Q: The target is a universal stress protein from Pedobacter sp.: MHKESTIKLIDGKFNATDAAEILFSVLDAKIRFHNIQIMSVSERFNGSTLDHEKRLGELEKSKKLVAALIVQAKNDDCEIVINSTVSLMID

The starting minibinder is: NNIDTSSPEAAKVLAEIGVGIEGLAELAREADDPDIKERYLDVLMSLIEGLKNAKSVDDLQSAYDSAVEAAEKIPQ

Computed backbone of the complex, before any changes:
Amino acid sequence: MHKESTIKLIDGKFNATDAAEILFSVLDAKIRFHNIQIMSVSERFNGSTLDHEKRLGELEKSKKLVAALIVQAKNDDCEIVINSTVSLMID
Amino acid sequence: NNIDTSSPEAAKVLAEIGVGIEGLAELAREADDPDIKERYLDVLMSLIEGLKNAKSVDDLQSAYDSAVEAAEKIPQ
Repeated sequence: MHKESTIKLIDGKFNATDAAEILFSVLDAKIRFHNIQIMSVSERFNGSTLDHEKRLGELEKSKKLVAALIVQAKNDDCEIVINSTVSLMID
Repeated sequence: NNIDTSSPEAAKVLAEIGVGIEGLAELAREADDPDIKERYLDVLMSLIEGLKNAKSVDDLQSAYDSAVEAAEKIPQ
């Protein structure tokens, strides 16, 4: 049976400190998986990793954007809403 | 399952698992070799099963760590 399934992983409000831990963990995990992809491409195609290195640079920029958001949330005494959902489709 | 997903500890690990599911699906999709594609899909399905069956944050962390370790061992 081929069916789309949706899994809601996170739906909550977090203070700035907790949101920082969650968001930086997400970004670090993304970097880790991109590093796996880089190793995979490098072995198969003898070394063109430029697109993945660009993606890693974008993730580092995202870390800076998240850091700024966290500072703003702390200064404004605001919570951060985080939603995370995974949709799976099997063909 | 029985895990309080509003706790920051659980949310952190669940967020990592979400990244892992996306990353494994992308690795499987990009693999040209059908045997390699199947291995990434097997890791993906094991991570999803671990998510479904987890009874604690430690179970979630173990499922994620195992999936990452397995993915890192698959050569392309």

A: All structures and binding effects here, however plausible, are computed rather than measured.

Q: With tryptophan in place of Ala15 and glutamine in place of Leu27, both in the binder's first helix, how well does it bind?

A: Probably far less well, so both are dropped. Ala15 grazes the target's Ile10, Ile22 and Val26, and Leu27 packs against its Phe33, Ile36 and Gln37. The new design finds no reliable binding position. Crowding at 15 or lost hydrophobic packing at 27 could be responsible.

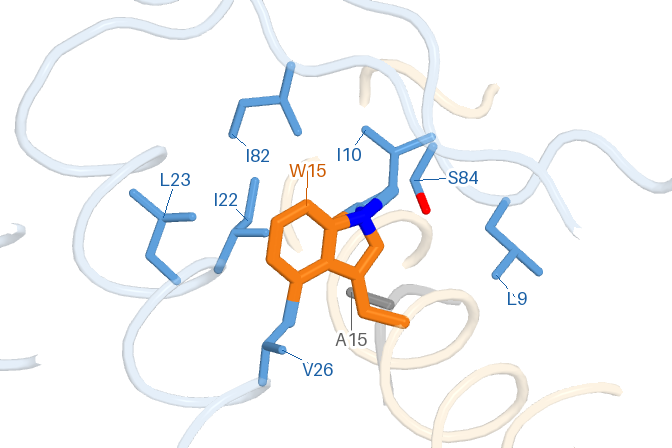
Tryptophan in place of Ala15 near target Ile10, Ile22 and Val26, with the old side chain gray, the new orange and target residues blue. In every panel, a dashed line is a polar contact in that particular model; only those that persist from model to model count as bonds in the text.

Q: Would you keep or drop serine in place of the binder's Thr5?

A: Predicted binding hardly shifts, so Thr5 stays. This loop threonine brushes the target's Leu9. Serine hydrogen-bonds to the backbone of target Asp11, without evident benefit.

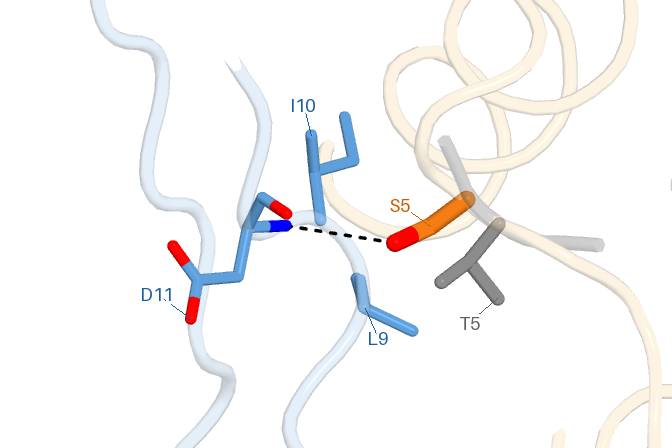
Serine in place of Thr5, beside target Leu9, Ile10 and Asp11.

Q: What does methionine in place of Leu51, in the binder's second helix, do to affinity?

A: It leaves predicted affinity about the same, and Leu51 stays. Both hydrophobic side chains rest against Leu9 on a target strand, apparently doing the same job.

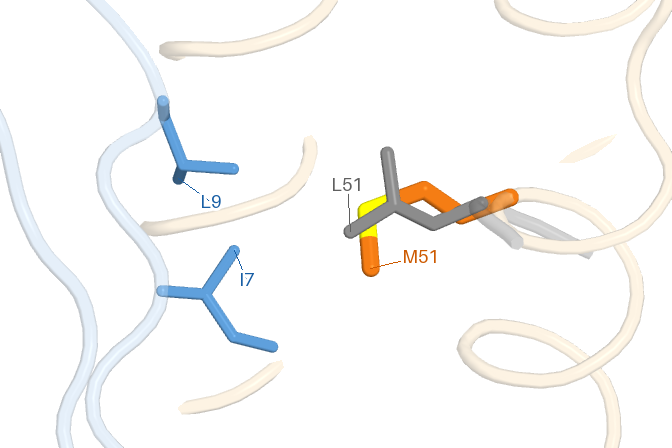
Methionine in place of Leu51, near target Ile7 and Leu9.

Q: Do tyrosine in place of Lys12 and threonine in place of Ile21 give the binder better affinity than the best design so far?

A: No, far poorer predicted affinity, and neither is kept. These first-helix residues originally meet the target's Ser25 and Val86, respectively, but now the binder's placement is uncertain. Either the bulky ring or the smaller, more polar threonine might be at fault.

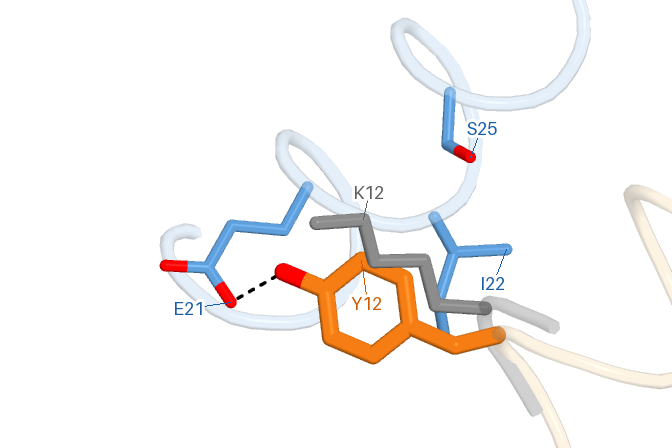
Tyrosine in place of Lys12, near target Glu21, Ile22 and Ser25.

Q: How well does the binder bind with tyrosine in place of Gly20?

A: Probably less well, so glycine stays. Gly20, in the first helix, just reaches the target's Phe33. Tyrosine makes no lasting contact, while binder Lys12 and Glu16 lose their packing against target Ser25, and binder Leu24 leaves Phe33. The ring may unseat the helix.

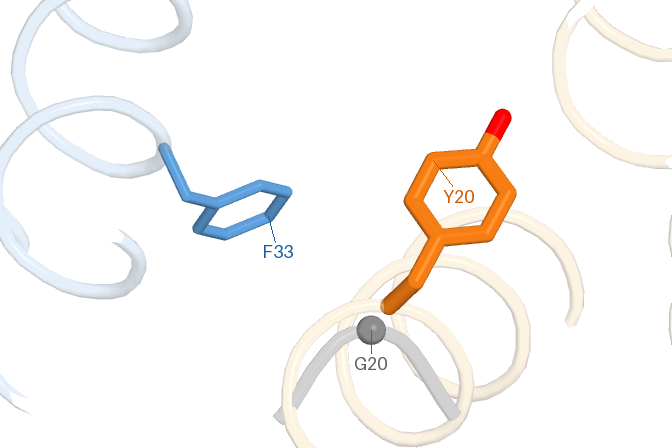
Tyrosine in place of Gly20, near target Phe33.

Q: Would you keep glycine in place of Ser6 together with leucine in place of Pro75, both in binder loops?

A: Expected binding is much the same either way, so neither is adopted. Glycine, like serine, skims the target's Phe14. Unlike proline, leucine packs against target Ile36, Met39 and Ser40, and binder Glu30 gains a hydrogen bond to target His52. These additions bring no apparent net gain.

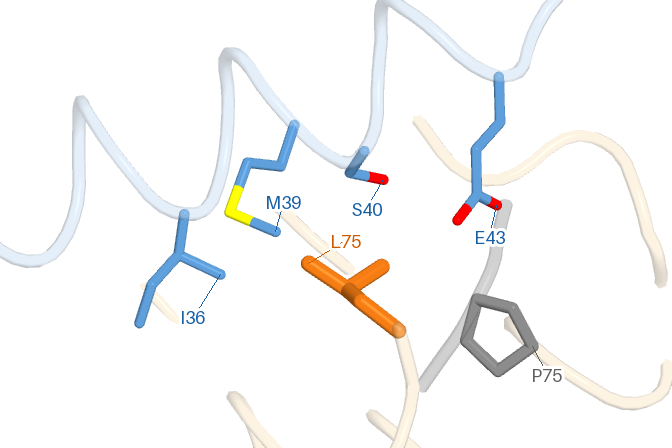
Leucine in place of Pro75, near target Ile36, Met39 and Ser40.

Q: What do glutamine in place of Ala11 and proline in place of Glu22, in the binder's first helix, do to affinity?

A: They sharply reduce predicted affinity and are discarded. Ala11 nestles against the target's Ile10, Phe14 and Ile22, and Glu22 forms a salt bridge with its Lys30. No dependable arrangement remains. Glutamine may be too large and polar, while proline removes the charge and tends to kink helices.

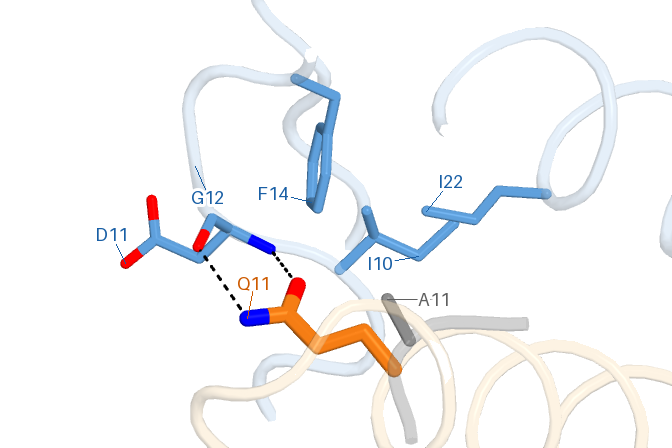
Glutamine in place of Ala11, near target Ile10, Phe14 and Ile22.

Q: Does asparagine in place of the binder's terminal Gln76 beat the best design so far?

A: No, predicted affinity is about equal, and Gln76 stays. The shorter amide turns a glancing contact with target Ser40 into packing, but binder Asp32 loses its salt bridge with target Arg44. The effects may cancel.

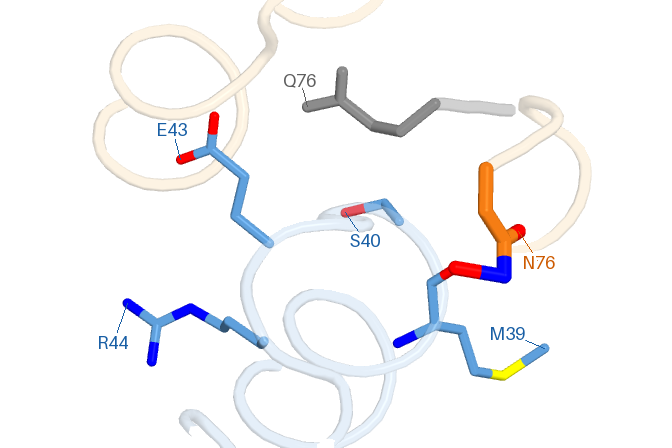
Asparagine in place of Gln76, near target Ser40 and Arg44.

Q: How well does the binder bind with asparagine in place of Ser7 and leucine in place of Glu16?

A: Probably better, making this the best design so far. Loop position 7 has no stable target contact before or after. In the first helix, leucine gives up glutamate's hydrogen bond to target Ser25 but still packs there. Binder Lys12 gains a salt bridge with target Glu21, and binder Ala15 settles against target Ile10, though binder Ala11 and Val19 lose some packing. The helix may sit more favorably, but neither substitution can be credited alone.

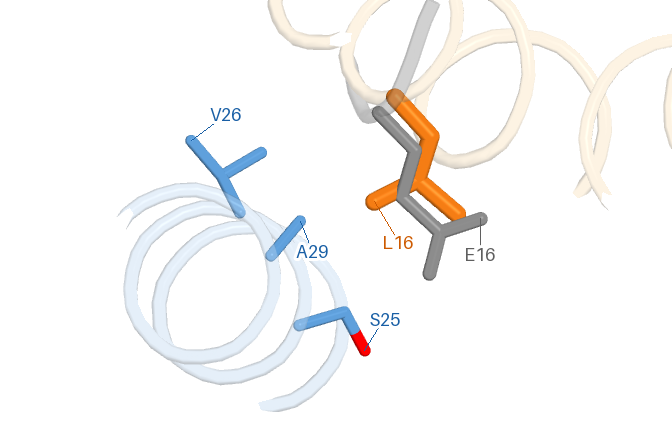
Leucine in place of Glu16, near target Ser25, Val26 and Ala29.

Q: Would you keep or drop phenylalanine in place of Ala71, in the binder's third helix?

A: It makes little predicted difference, so Ala71 stays. Alanine grazes the target's Ile36, whereas the ring packs against both Ile36 and Phe33. Binder Val19 regains target Val26, but binder Ala15, Leu24 and Val68 lose contacts, suggesting an even trade.

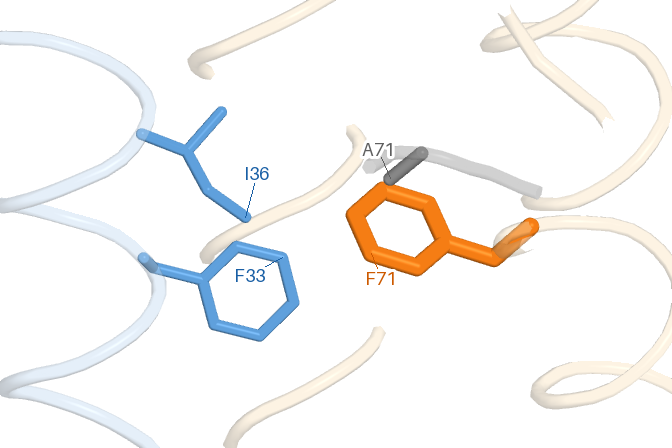
Phenylalanine in place of Ala71, near target Phe33 and Ile36.

Q: What does asparagine in place of Gly23, in the binder's first helix, do to affinity?

A: It raises predicted affinity and is carried forward. Glycine only brushes the target's Phe33 and Gln37, while asparagine packs against Phe33. The binder shifts, bringing its Ala11, Val19 and Glu26 against target Ile22, Val26 and Phe33, respectively, as its Lys12, Ala15 and Leu24 give up contacts. A modest side chain seems to fill available space beside the ring.

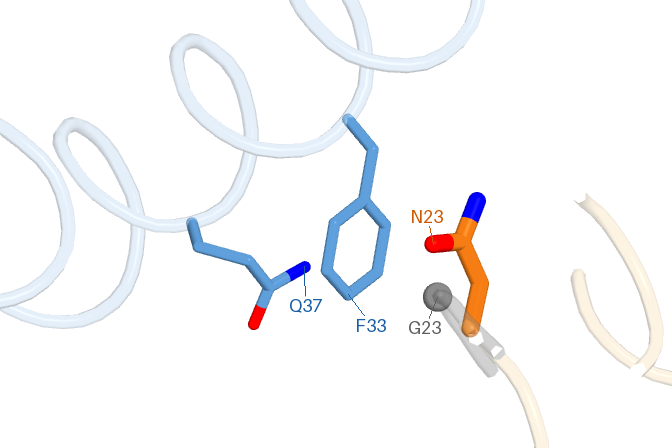
Asparagine in place of Gly23, near target Phe33 and Gln37.

Q: Does leucine in place of the binder's Gly18 give better affinity than the best design so far?

A: No, far poorer predicted affinity, so Gly18 stays. This first-helix glycine lightly touches Leu9 and Val86 on the target's strands, and leucine packs against both. The contacts don't explain the loss, though space may be tight.

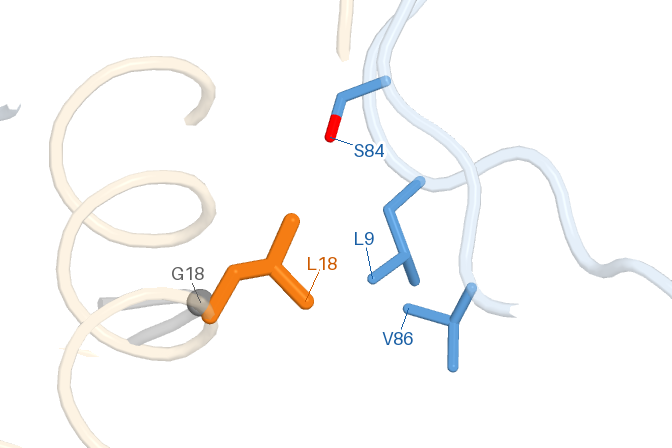
Leucine in place of Gly18, near target Leu9 and Val86.

Q: Returning to serine in place of Thr5, how well does the binder bind with it now?

A: Probably better, and it joins the best design so far. Threonine skims the target's Leu9, Asp11 and Phe14. Serine again hydrogen-bonds to Asp11's backbone, but now also packs against target Ile10. The intervening substitutions may have positioned the loop to benefit.

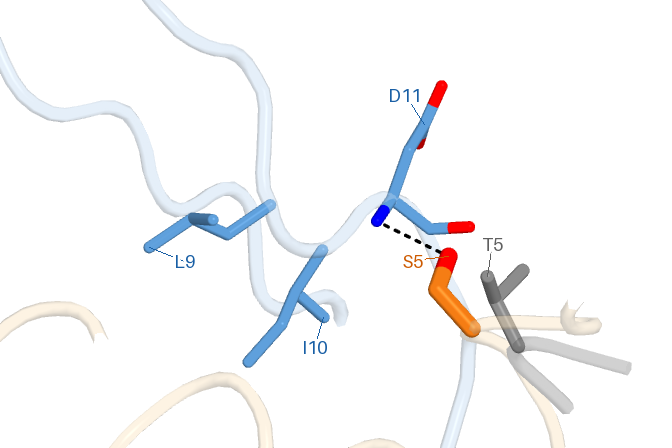
Serine in place of Thr5, beside target Leu9, Ile10 and Asp11.

Q: Would you keep or drop methionine in place of the binder's Lys12 with aspartate in place of its Glu22?

A: Drop them, as predicted binding suffers greatly. Methionine packs against target Ile22 and Ser25 but cannot replace lysine's salt bridge with target Glu21. The shorter aspartate loses the bridge to target Lys30, and packing around target Phe33 reshuffles. Either lost charge pair could matter.

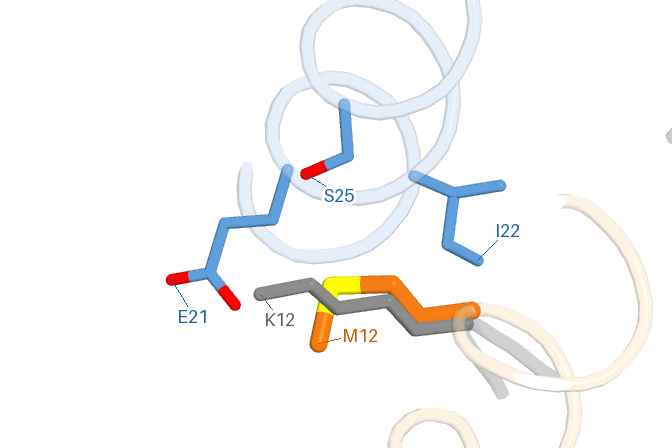
Methionine in place of Lys12, near target Glu21, Ile22 and Ser25.

Q: What does leucine in place of the binder's Ser6 do to affinity?

A: It greatly reduces predicted affinity, so Ser6 stays. Serine brushes the target's Asp11, Gly12 and Phe14. Leucine presses against Gly12, while binder Ser5 and Leu14 lose their packing against target Ile10. Its bulk may displace the loop, consistent with glycine being tolerated in an earlier pair.

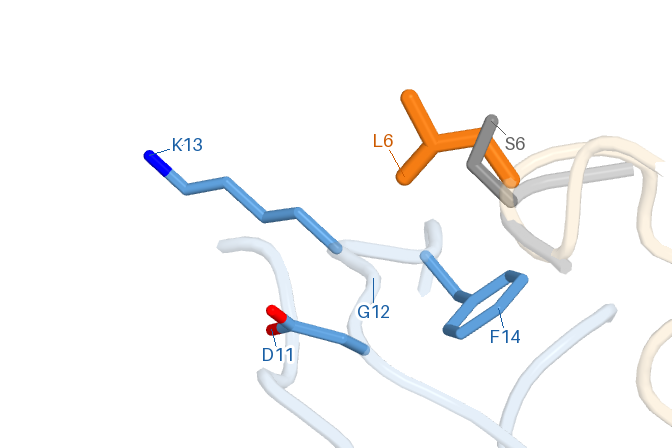
Leucine in place of Ser6, near target Asp11, Gly12 and Phe14.

Q: Does glutamate in place of the binder's Ala11 improve on the best design so far?

A: No, predicted affinity is far poorer, and alanine stays. Its fit against target Ile10, Phe14 and Ile22 gives way to an unresolved binding position. This hydrophobic patch probably rejects a longer, polar side chain, which also fits the glutamine design.

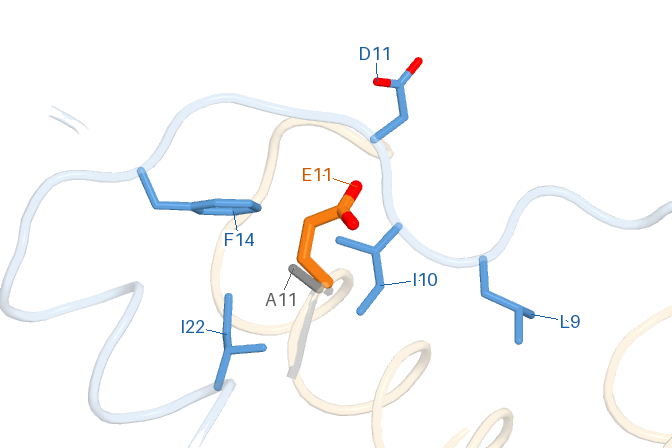
Glutamate in place of Ala11, near target Ile10, Phe14 and Ile22.

Q: Which design is best overall?

A: The one carrying Ser5, Asn7, Leu16 and Asn23, predicted to bind far better than the start, with a confidently modelled interface: NNIDSSNPEAAKVLALIGVGIENLAELAREADDPDIKERYLDVLMSLIEGLKNAKSVDDLQSAYDSAVEAAEKIPQ

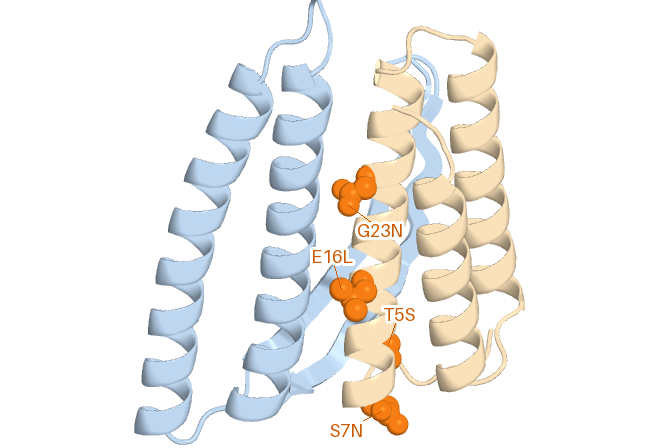
The final complex, with the target pale blue, the binder pale orange and side chains that differ from the start as orange spheres.

Q: What does this target want from a binder?

A: The predictions favor a close-fitting first helix, with small Ala11 against target Ile10, Phe14 and Ile22. Hydrophobic binder residues cover the rest: Leu14, Ile21, Ile48 and Leu51 on the target's strands, and Val19 against its Val26 and Ala29. Binder Asn23, Glu26 and Leu27 surround target Phe33.

The favored design also has Leu16 against target Ser25, Ser5 bonded to target Asp11's backbone, and long charged side chains at binder 12 and 22 pairing with target Glu21 and Lys30. The predictions discourage charge at binder 11, bulk at 6, 18 and 20, and giving up both salt bridges. Extra packing from the binder's far end brings no predicted gain.